# Fitting an antibody Fv to ribosomal protein bL25

A lone phenylalanine stands out among the lysines and arginines of this site on bL25, a large ribosomal subunit protein from Cyanobacteriota.

Target sequence: MALTVETKKRPEGSKPKALRRAGFIPANLYGHNGRESISLVVDAKVVERLLKAAAVKKTEIELNIPELEWTGKTILQEVQIHPAKGTPYHISFLATAKG

Starting Fv: VH: EVQLVQSGAEVKKPGESLKISCKGSGYSFTYDIIGWVRQMPGKGLEWMGIIIFGFLTTRYSPSFQGQVTISADKSITTAYLQWSSLKASDTAMYYCARSDVYSDDDVRYWGQGTLVTVSS VL: DIVMTQTPLSSPVTLGQPASISCRSSQSVVDLDGDNDLSWLQQRPGQPPRLLIYKASTRLSGVPDRFSGSGAGTDFTLKISRVEAEDVGVYYCMQPLSYNVTFGGGTKVEIK

The predicted pose of the binder on its target:
Amino acid sequence: MALTVETKKRPEGSKPKALRRAGFIPANLYGHNGRESISLVVDAKVVERLLKAAAVKKTEIELNIPELEWTGKTILQEVQIHPAKGTPYHISFLATAKG
Amino acid sequence: EVQLVQSGAEVKKPGESLKISCKGSGYSFTYDIIGWVRQMPGKGLEWMGIIIFGFLTTRYSPSFQGQVTISADKSITTAYLQWSSLKASDTAMYYCARSDVYSDDDVRYWGQGTLVTVSS
Amino acid sequence: DIVMTQTPLSSPVTLGQPASISCRSSQSVVDLDGDNDLSWLQQRPGQPPRLLIYKASTRLSGVPDRFSGSGAGTDFTLKISRVEAEDVGVYYCMQPLSYNVTFGGGTKVEIK
Repeated sequence: MALTVETKKRPEGSKPKALRRAGFIPANLYGHNGRESISLVVDAKVVERLLKAAAVKKTEIELNIPELEWTGKTILQEVQIHPAKGTPYHISFLATAKG
Repeated sequence: EVQLVQSGAEVKKPGESLKISCKGSGYSFTYDIIGWVRQMPGKGLEWMGIIIFGFLTTRYSPSFQGQVTISADKSITTAYLQWSSLKASDTAMYYCARSDVYSDDDVRYWGQGTLVTVSS
Repeated sequence: DIVMTQTPLSSPVTLGQPASISCRSSQSVVDLDGDNDLSWLQQRPGQPPRLLIYKASTRLSGVPDRFSGSGAGTDFTLKISRVEAEDVGVYYCMQPLSYNVTFGGGTKVEIK
């Protein structure tokens, strides 16, 4: 069974630092529609659980973006980690199936 | 001009419920973050938790998890702090404070405070 | 939680003389950009708190230049170069990292 992750659209003009202060990790989705990239945010606690359960570039993740009525199969393409704190600060999702 | 206006002072008995409010005006509240701060008589400031309007997501400090409920009504740009059953130890001044996801400063705007007195 | 420790607890000062308030955090407040995420609040008697300084040393617009912040990592200082009567109140340091904000215990500035 694939892991399911609910996401939200990133507020236009928002600052990554401010989003992280509010408990969100900035993220992107690629590969769902050509070269299009969707800017997202994910709850930091959800990201923490996700990274414990999933392997980068391997584990299939069902990504849900309710605001866009979009759901699709993805992988964690990249996770950017704070080198001193060891905490994630950005996540990239790559769609693995065309919709 | 950004303003946060809180509901008026409350005098309550132990066991009663209470919901106090913080209404924002003078700016768009789409992705505003409203935090609640308790100040017990003669004591310092304690962070209780936040609500993020754009996501309607609440987060509580560990000390307040399960003790209060933070909520909001986006249509009237109002955040709420509520108790199902007040205790005498809830006697305090309660402030709301505003942050957003667009600026580097934090808690720039504060409400005037709501004094809650809980006594037999 | 990041514990914020302020000293002194009380700072009685003669009008026109300087005041200095120290804040120490239990862990570094440096963010990804290298900024020291440490704020200073003022609470005058009977009033809500007011933001004075953020990012350790950046004064909020409208805050008099007699207020200055300094420090890095875990050790921070708020200075008032010449205390005025309106500066009486309690000063708090605050770390705004994430939704679990923590405050120092406060330092009361009062006129001798």

Every structure here is modelled, and every binding effect is computed from those models rather than measured. Numbering runs sequentially along each chain, not by an antibody scheme. Binder residues are labelled heavy-chain or light-chain, and unlabelled ones belong to the target. Each mutant is built on and compared with the best design so far, the reference.

## The light-chain loops and CDR-H2

Light-chain D31->E lengthens an acid that lies against K17 and forms a salt bridge with it. Once it is made, the binder is predicted to grip more tightly, and this becomes the reference. The glutamate still touches K17 but pairs with K85, while light-chain D33 picks up K17. Reaching both lysines may help in this background.

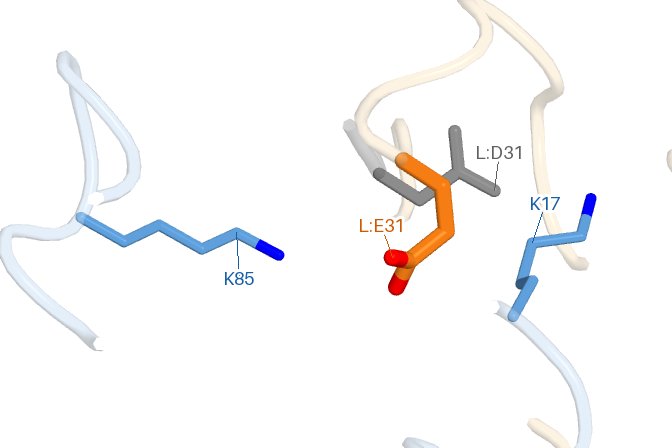
Light-chain D31->E, with the old side chain gray, the new one orange, and target K17 and K85 blue. Dashes in these pictures mark polar contacts in a single prediction; the description keeps to bonds found in a majority of the models.

Heavy-chain F55->W comes with light-chain P96->V and Y99->W. The phenylalanine rests on K8, P11, F24 and V41, the proline on R21, and the tyrosine on A22 and G23. The combination improves predicted binding, and all three are carried forward. Heavy-chain W55 covers the same patch, light-chain V96 only grazes R21, and light-chain W99 makes a backbone hydrogen bond with R21. Light-chain E31 now pairs with R20. Larger rings may bury more surface, but no single mutation can take the credit.

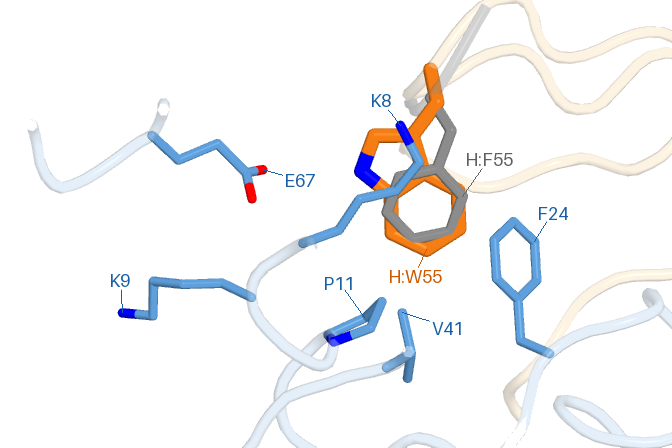
Heavy-chain F55->W beside target K8, P11, F24 and V41.

Next, heavy-chain R59->H joins light-chain E31->Y and S98->Q. The arginine bonds to the backbone of A22 and G23 and pairs with D43, the glutamate contacts K17 and R20, and the serine brushes R21. In this mutant, the modelled interaction is strongly disfavoured. Histidine touches G23 and K45, tyrosine hydrogen-bonds to R20, and glutamine finds no lasting contact. Losing the salt bridges and the arginine's backbone bonds is a plausible cause.

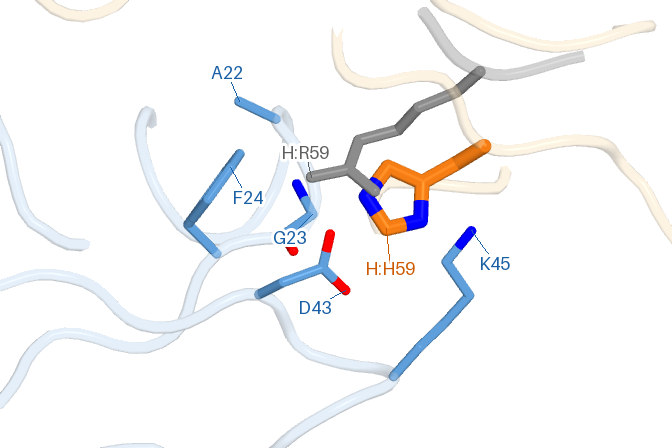
Heavy-chain R59->H with target A22, G23, D43 and K45.

Light-chain E31->Y is also tried with light-chain L97->I and heavy-chain I52->D. The glutamate pairs with R20, the leucine skims R21 and K85, and the isoleucine leans on F24. With these changes, the binder is expected to hold far more loosely. Tyrosine lies against K17 and R20 without a salt bridge, light-chain I97 has no stable contact, and aspartate meets F24. A charge against that ring is probably costly, though it is not tested alone.

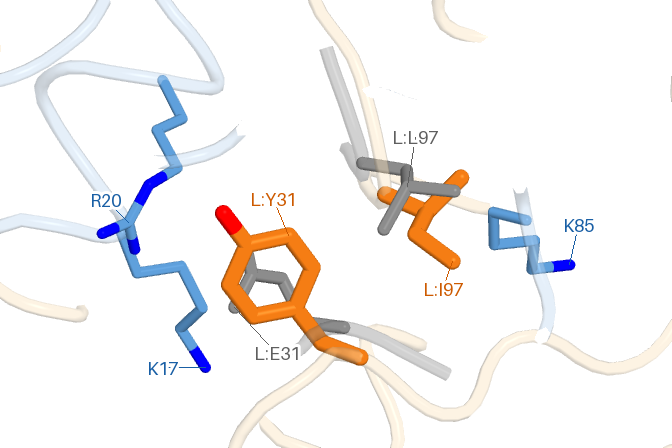
Light-chain E31->Y and L97->I with target K17, R20 and K85.

Heavy-chain W55->T, R59->E and D105->E replace the ring over P11 and F24, the partner of D43, and an acid at the edge of R21. Together they impair predicted binding. The pose shifts: threonine keeps only F24, heavy-chain E59 pairs with K45, and heavy-chain E105 has no regular partner. The new salt bridge apparently cannot repay the lost packing and hydrogen bonds.

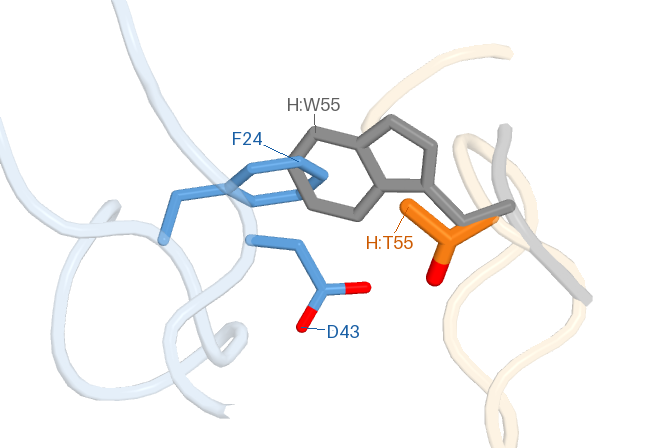
Heavy-chain W55->T near target F24 and D43, with the old binder laid onto the new pose.

Light-chain E31->D restores the original acid in place of the one touching K17 and pairing with R20. The computed interaction is essentially unaffected, so glutamate stays. Aspartate pairs with K17 again, and light-chain D33 loses that salt bridge. The earlier advantage of the longer acid seems to depend on its surroundings.

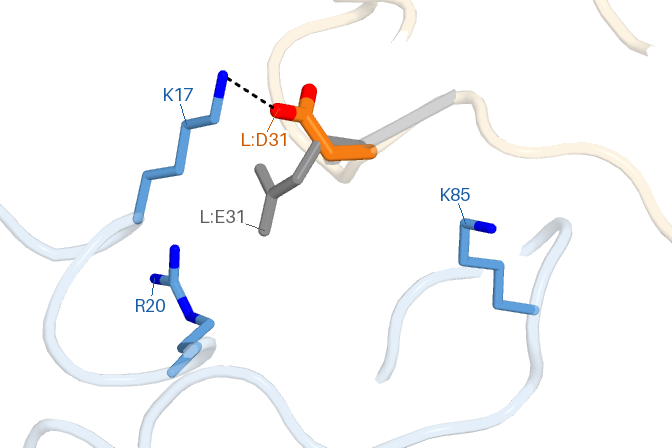
Light-chain E31->D with target K17, R20 and K85.

The same light-chain E31->D now accompanies heavy-chain I52->L and W55->E, which replace two residues resting on F24. Once these are made, the predicted grip is far looser. No reliable pose emerges, so the new contacts are unknown. Since the light-chain change is neutral alone, suspicion falls on the heavy-chain pair, especially an acid facing a largely nonpolar patch.

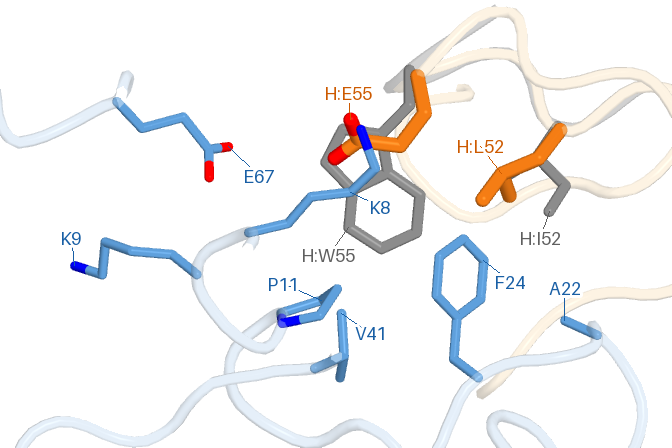
Heavy-chain W55->E and I52->L laid onto the reference pose, near target P11, A22, F24 and V41.

## Around the K17 to A22 helix

Heavy-chain I33->Q, D100->S and D105->T alter residues that only just reach A22, A18 and R21, respectively. The set hardly moves predicted binding and is not kept. Glutamine settles against A22, serine stays marginal, and threonine makes no consistent contact. These two acids probably contribute little to the interface.

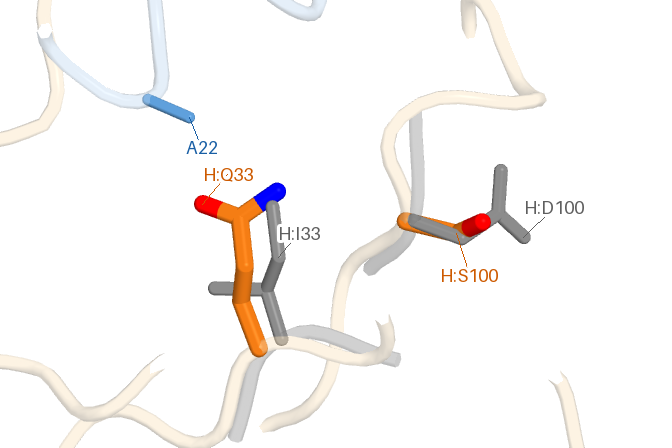
Heavy-chain I33->Q and D100->S with target A22.

Light-chain E31->D, L32->D and V96->R change the partner of R20, a leucine nestled against R20, H82 and Y89, and a valine grazing R21. The modelled interaction is about as favourable as before, and the reference stands. Light-chain D31 pairs with K17, while light-chain D32 pairs with R20 and K85 and hydrogen-bonds to H82. The arginine's backbone bonds to R21, but two positive charges end up close together. Repulsion and the cost of stripping water from charges may offset the new bonds.

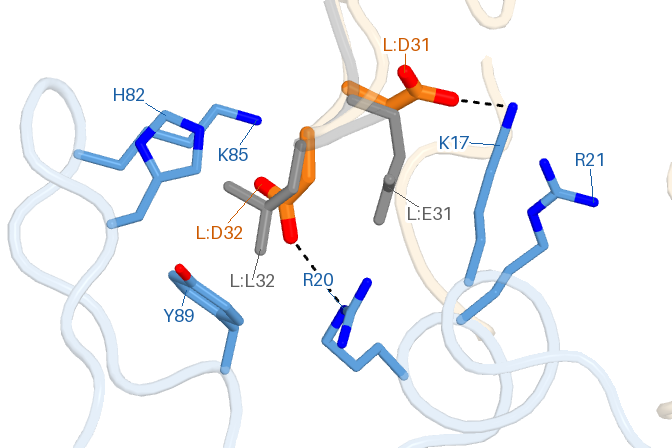
Light-chain L32->D and E31->D among target K17, R20, H82, K85 and Y89.

Light-chain D35->E extends another acid paired with K17. With it, the binder is expected to grip about as tightly, so aspartate stays. Glutamate scarcely reaches the lysine, but neighbouring acids probably make that salt bridge dispensable.

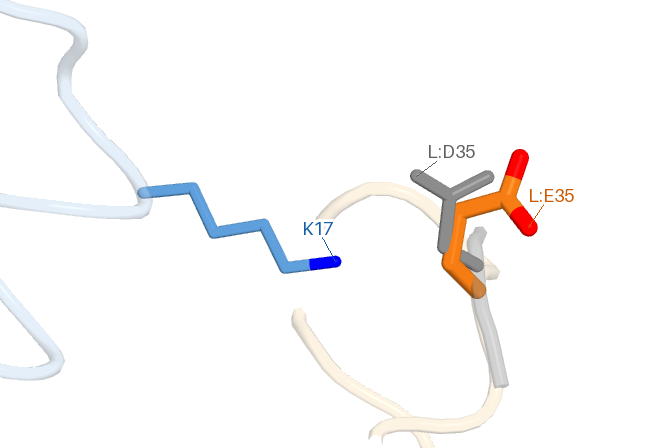
Light-chain D35->E beside target K17.

## The F24 patch and CDR-H3

Heavy-chain W55->Q changes only the ring covering K8, P11, F24 and V41. It severely impairs predicted binding. The pose shifts, with glutamine hydrogen-bonding to D43 and the G23 backbone. Heavy-chain I52 leaves F24, and heavy-chain R59 loses its bonds to A22 and G23. A broad aromatic face appears to hold this whole loop in register.

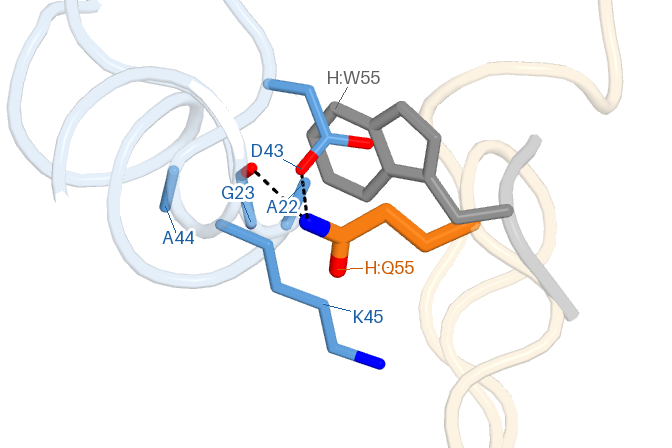
Heavy-chain W55->Q near target G23, D43 and K45, with the old binder laid onto the new pose.

Heavy-chain T57->V, V101->I and R108->Y come together. The threonine brushes K8 and F24, the valine lies on P11, S14 and L19 with a backbone bond to K15, and the arginine has no settled contact. This mutant's computed interaction is favoured, making it the reference. Heavy-chain V57 now sits on F24, heavy-chain I101 trades L19 for A18, and heavy-chain Y108 skims R21. Heavy-chain S99 also gains a hydrogen bond to R21, and heavy-chain D106 a salt bridge to K17. Either the added nonpolar cover or these polar contacts could explain the gain.

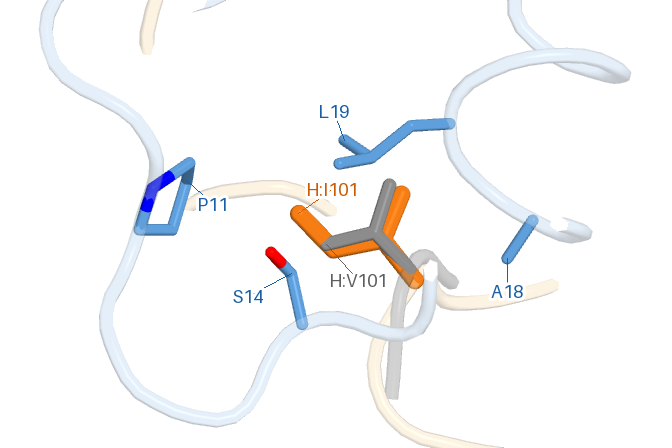
Heavy-chain V101->I with target P11, S14, A18 and L19.

## The light chain at R20 and R21

Light-chain V96->R, now alone, replaces the valine at the fringe of R21. The predicted grip is about the same, and valine stays. Arginine presses against R21 despite their like charges. The backbone of heavy-chain residues 103 to 105 gains bonds to R21 while heavy-chain S99 loses its own, which may be an even trade.

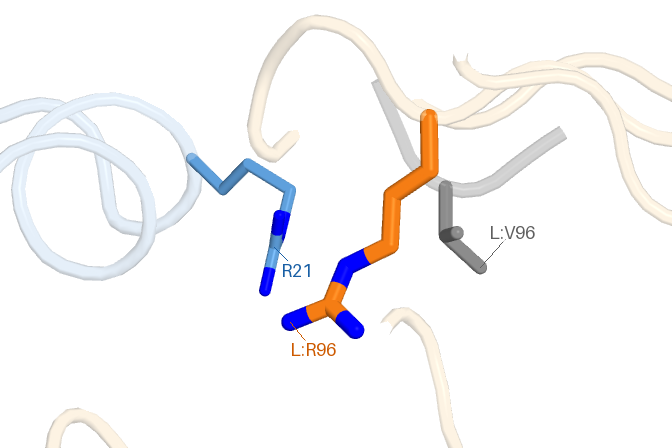
Light-chain V96->R beside target R21.

Light-chain E31->Q neutralises the acid touching K17 and paired with R20. It leaves predicted binding about level and is not adopted. Glutamine keeps the K17 contact without the salt bridge, suggesting that this charge is optional here.

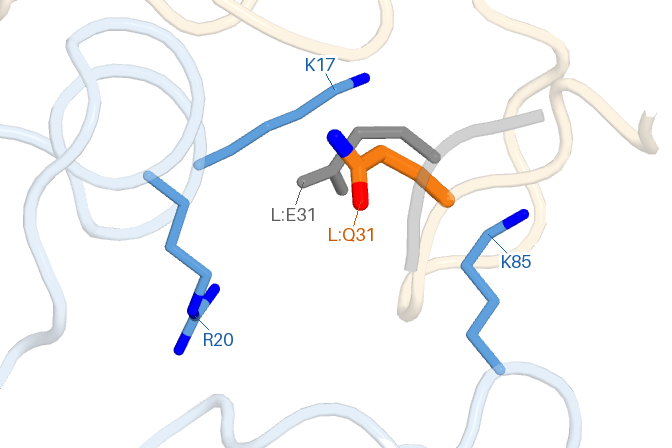
Light-chain E31->Q with target K17, R20 and K85.

## From the helix to F24 and D43

Heavy-chain W55->S and S99->W are combined with light-chain W99->Y. The heavy-chain tryptophan covers the F24 patch and bonds to E67, the serine bonds to R21, and the light-chain tryptophan contacts R21 and A22. The modelled interaction is heavily disfavoured, with no trustworthy pose to inspect. Removing the ring over F24 fits the earlier losses, though crowding near R21 could contribute.

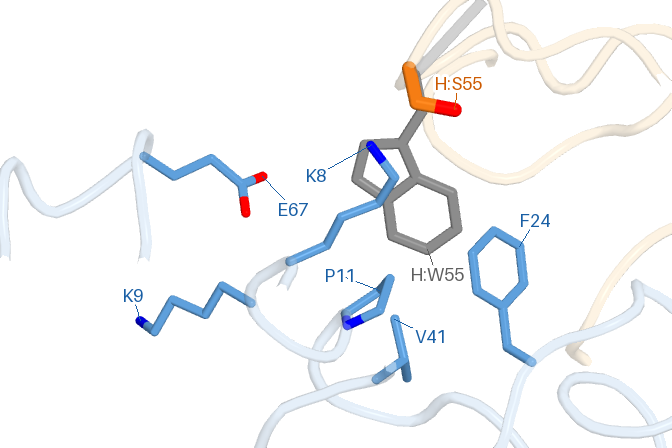
Heavy-chain W55->S laid onto the reference pose, near target P11, F24, V41 and E67.

Heavy-chain I52->M and S99->Y arrive with light-chain V30->Y. The isoleucine touches A22 and F24, the serine bonds to R21, and the valine's backbone bonds to K85. Once they are replaced, the binder is expected to hold more loosely. Methionine keeps only F24, and neither tyrosine retains its predecessor's hydrogen bond. The new side chains may fit less well, but their effects cannot be separated.

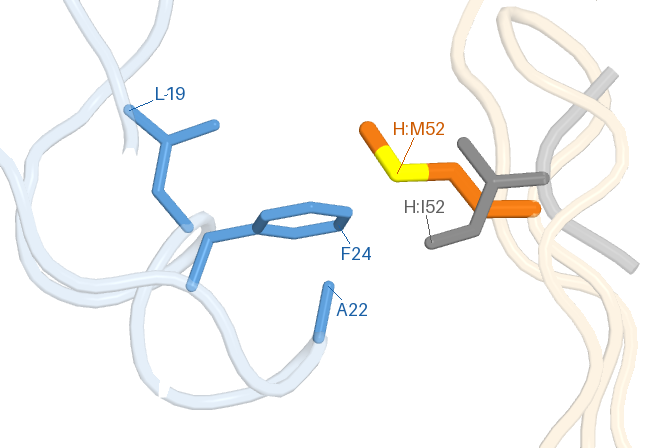
Heavy-chain I52->M with target L19, A22 and F24.

Heavy-chain I101->V reverts the residue lying on P11, S14 and A18. This makes little difference to predicted binding, and isoleucine stays. Valine touches S14, A18 and L19 and keeps the backbone bond to K15. The earlier gain therefore probably owes more to heavy-chain V57, heavy-chain Y108 or both.

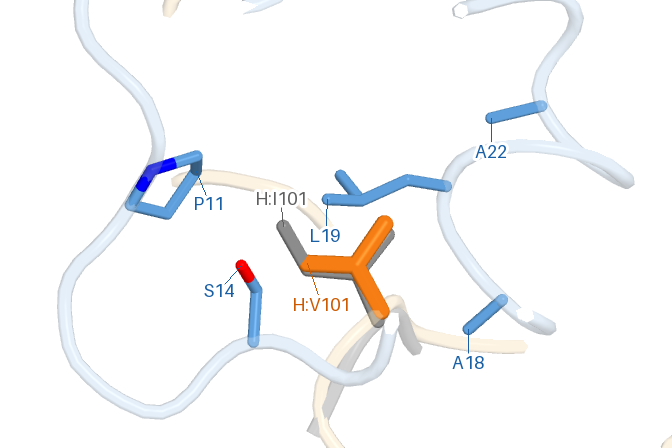
Heavy-chain I101->V with target P11, S14, A18 and L19.

Heavy-chain R59->L removes the arginine linking D43 with the backbone of A22 and G23. In this mutant, the computed interaction is strongly disfavoured. Leucine only brushes A22, and other loops lose packing against the helix. The position seems to need arginine's reach, charge and hydrogen-bond donors, consistent with the mutants carrying histidine or glutamate there.

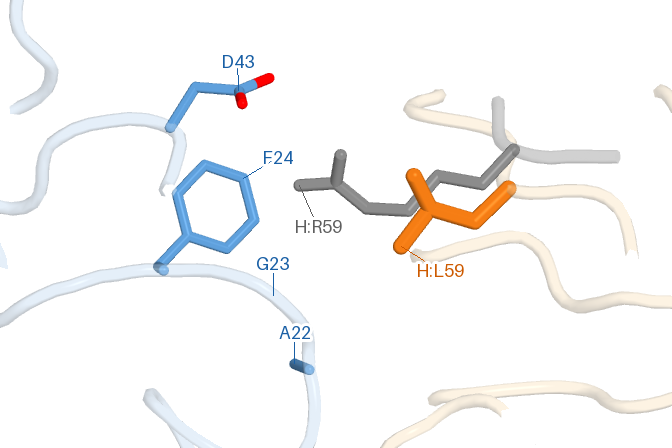
Heavy-chain R59->L with target A22, G23, F24 and D43.

## The whole interface

The best design carries heavy-chain F55->W, T57->V, V101->I and R108->Y, plus light-chain D31->E, P96->V and Y99->W. It is predicted to bind far better than the starting Fv, with a confidently modelled interface.

Its sequence: VH: EVQLVQSGAEVKKPGESLKISCKGSGYSFTYDIIGWVRQMPGKGLEWMGIIIFGWLVTRYSPSFQGQVTISADKSITTAYLQWSSLKASDTAMYYCARSDIYSDDDVYYWGQGTLVTVSS VL: DIVMTQTPLSSPVTLGQPASISCRSSQSVVELDGDNDLSWLQQRPGQPPRLLIYKASTRLSGVPDRFSGSGAGTDFTLKISRVEAEDVGVYYCMQVLSWNVTFGGGTKVEIK

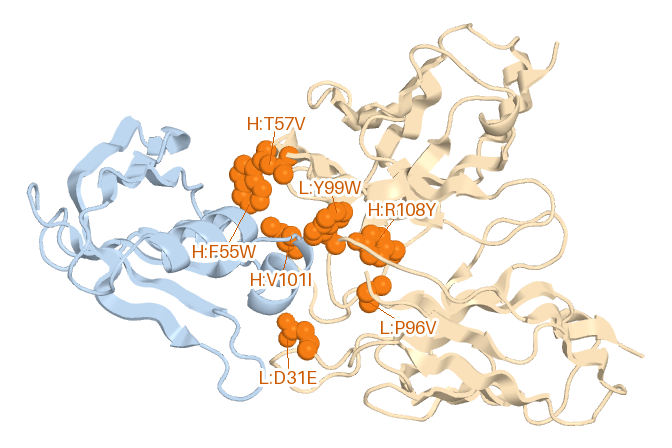
The final complex, with the target pale blue, the binder pale orange, and side chains that differ from the start as orange spheres.

The predictions favour a large aromatic at heavy-chain 55 over P11, F24 and V41, and arginine at heavy-chain 59 to engage D43 and the A22 and G23 backbone. Single mutants support both. Evidence from combined mutations also points to nonpolar side chains at heavy-chain 52 and 57 around F24, and a small hydrogen-bonding one at heavy-chain 99 beside R21. Heavy-chain 101 takes either valine or isoleucine.

The favoured designs face K17 and R20 with an acidic CDR-L1, although the individual salt bridges from light-chain 31 and 35 appear dispensable. Avoid small or polar replacements at heavy-chain 55 and any loss of heavy-chain R59. Be wary too of an acid at heavy-chain 52, or bulky rings at heavy-chain 99 and light-chain 31, which appear only in combinations predicted to bind worse.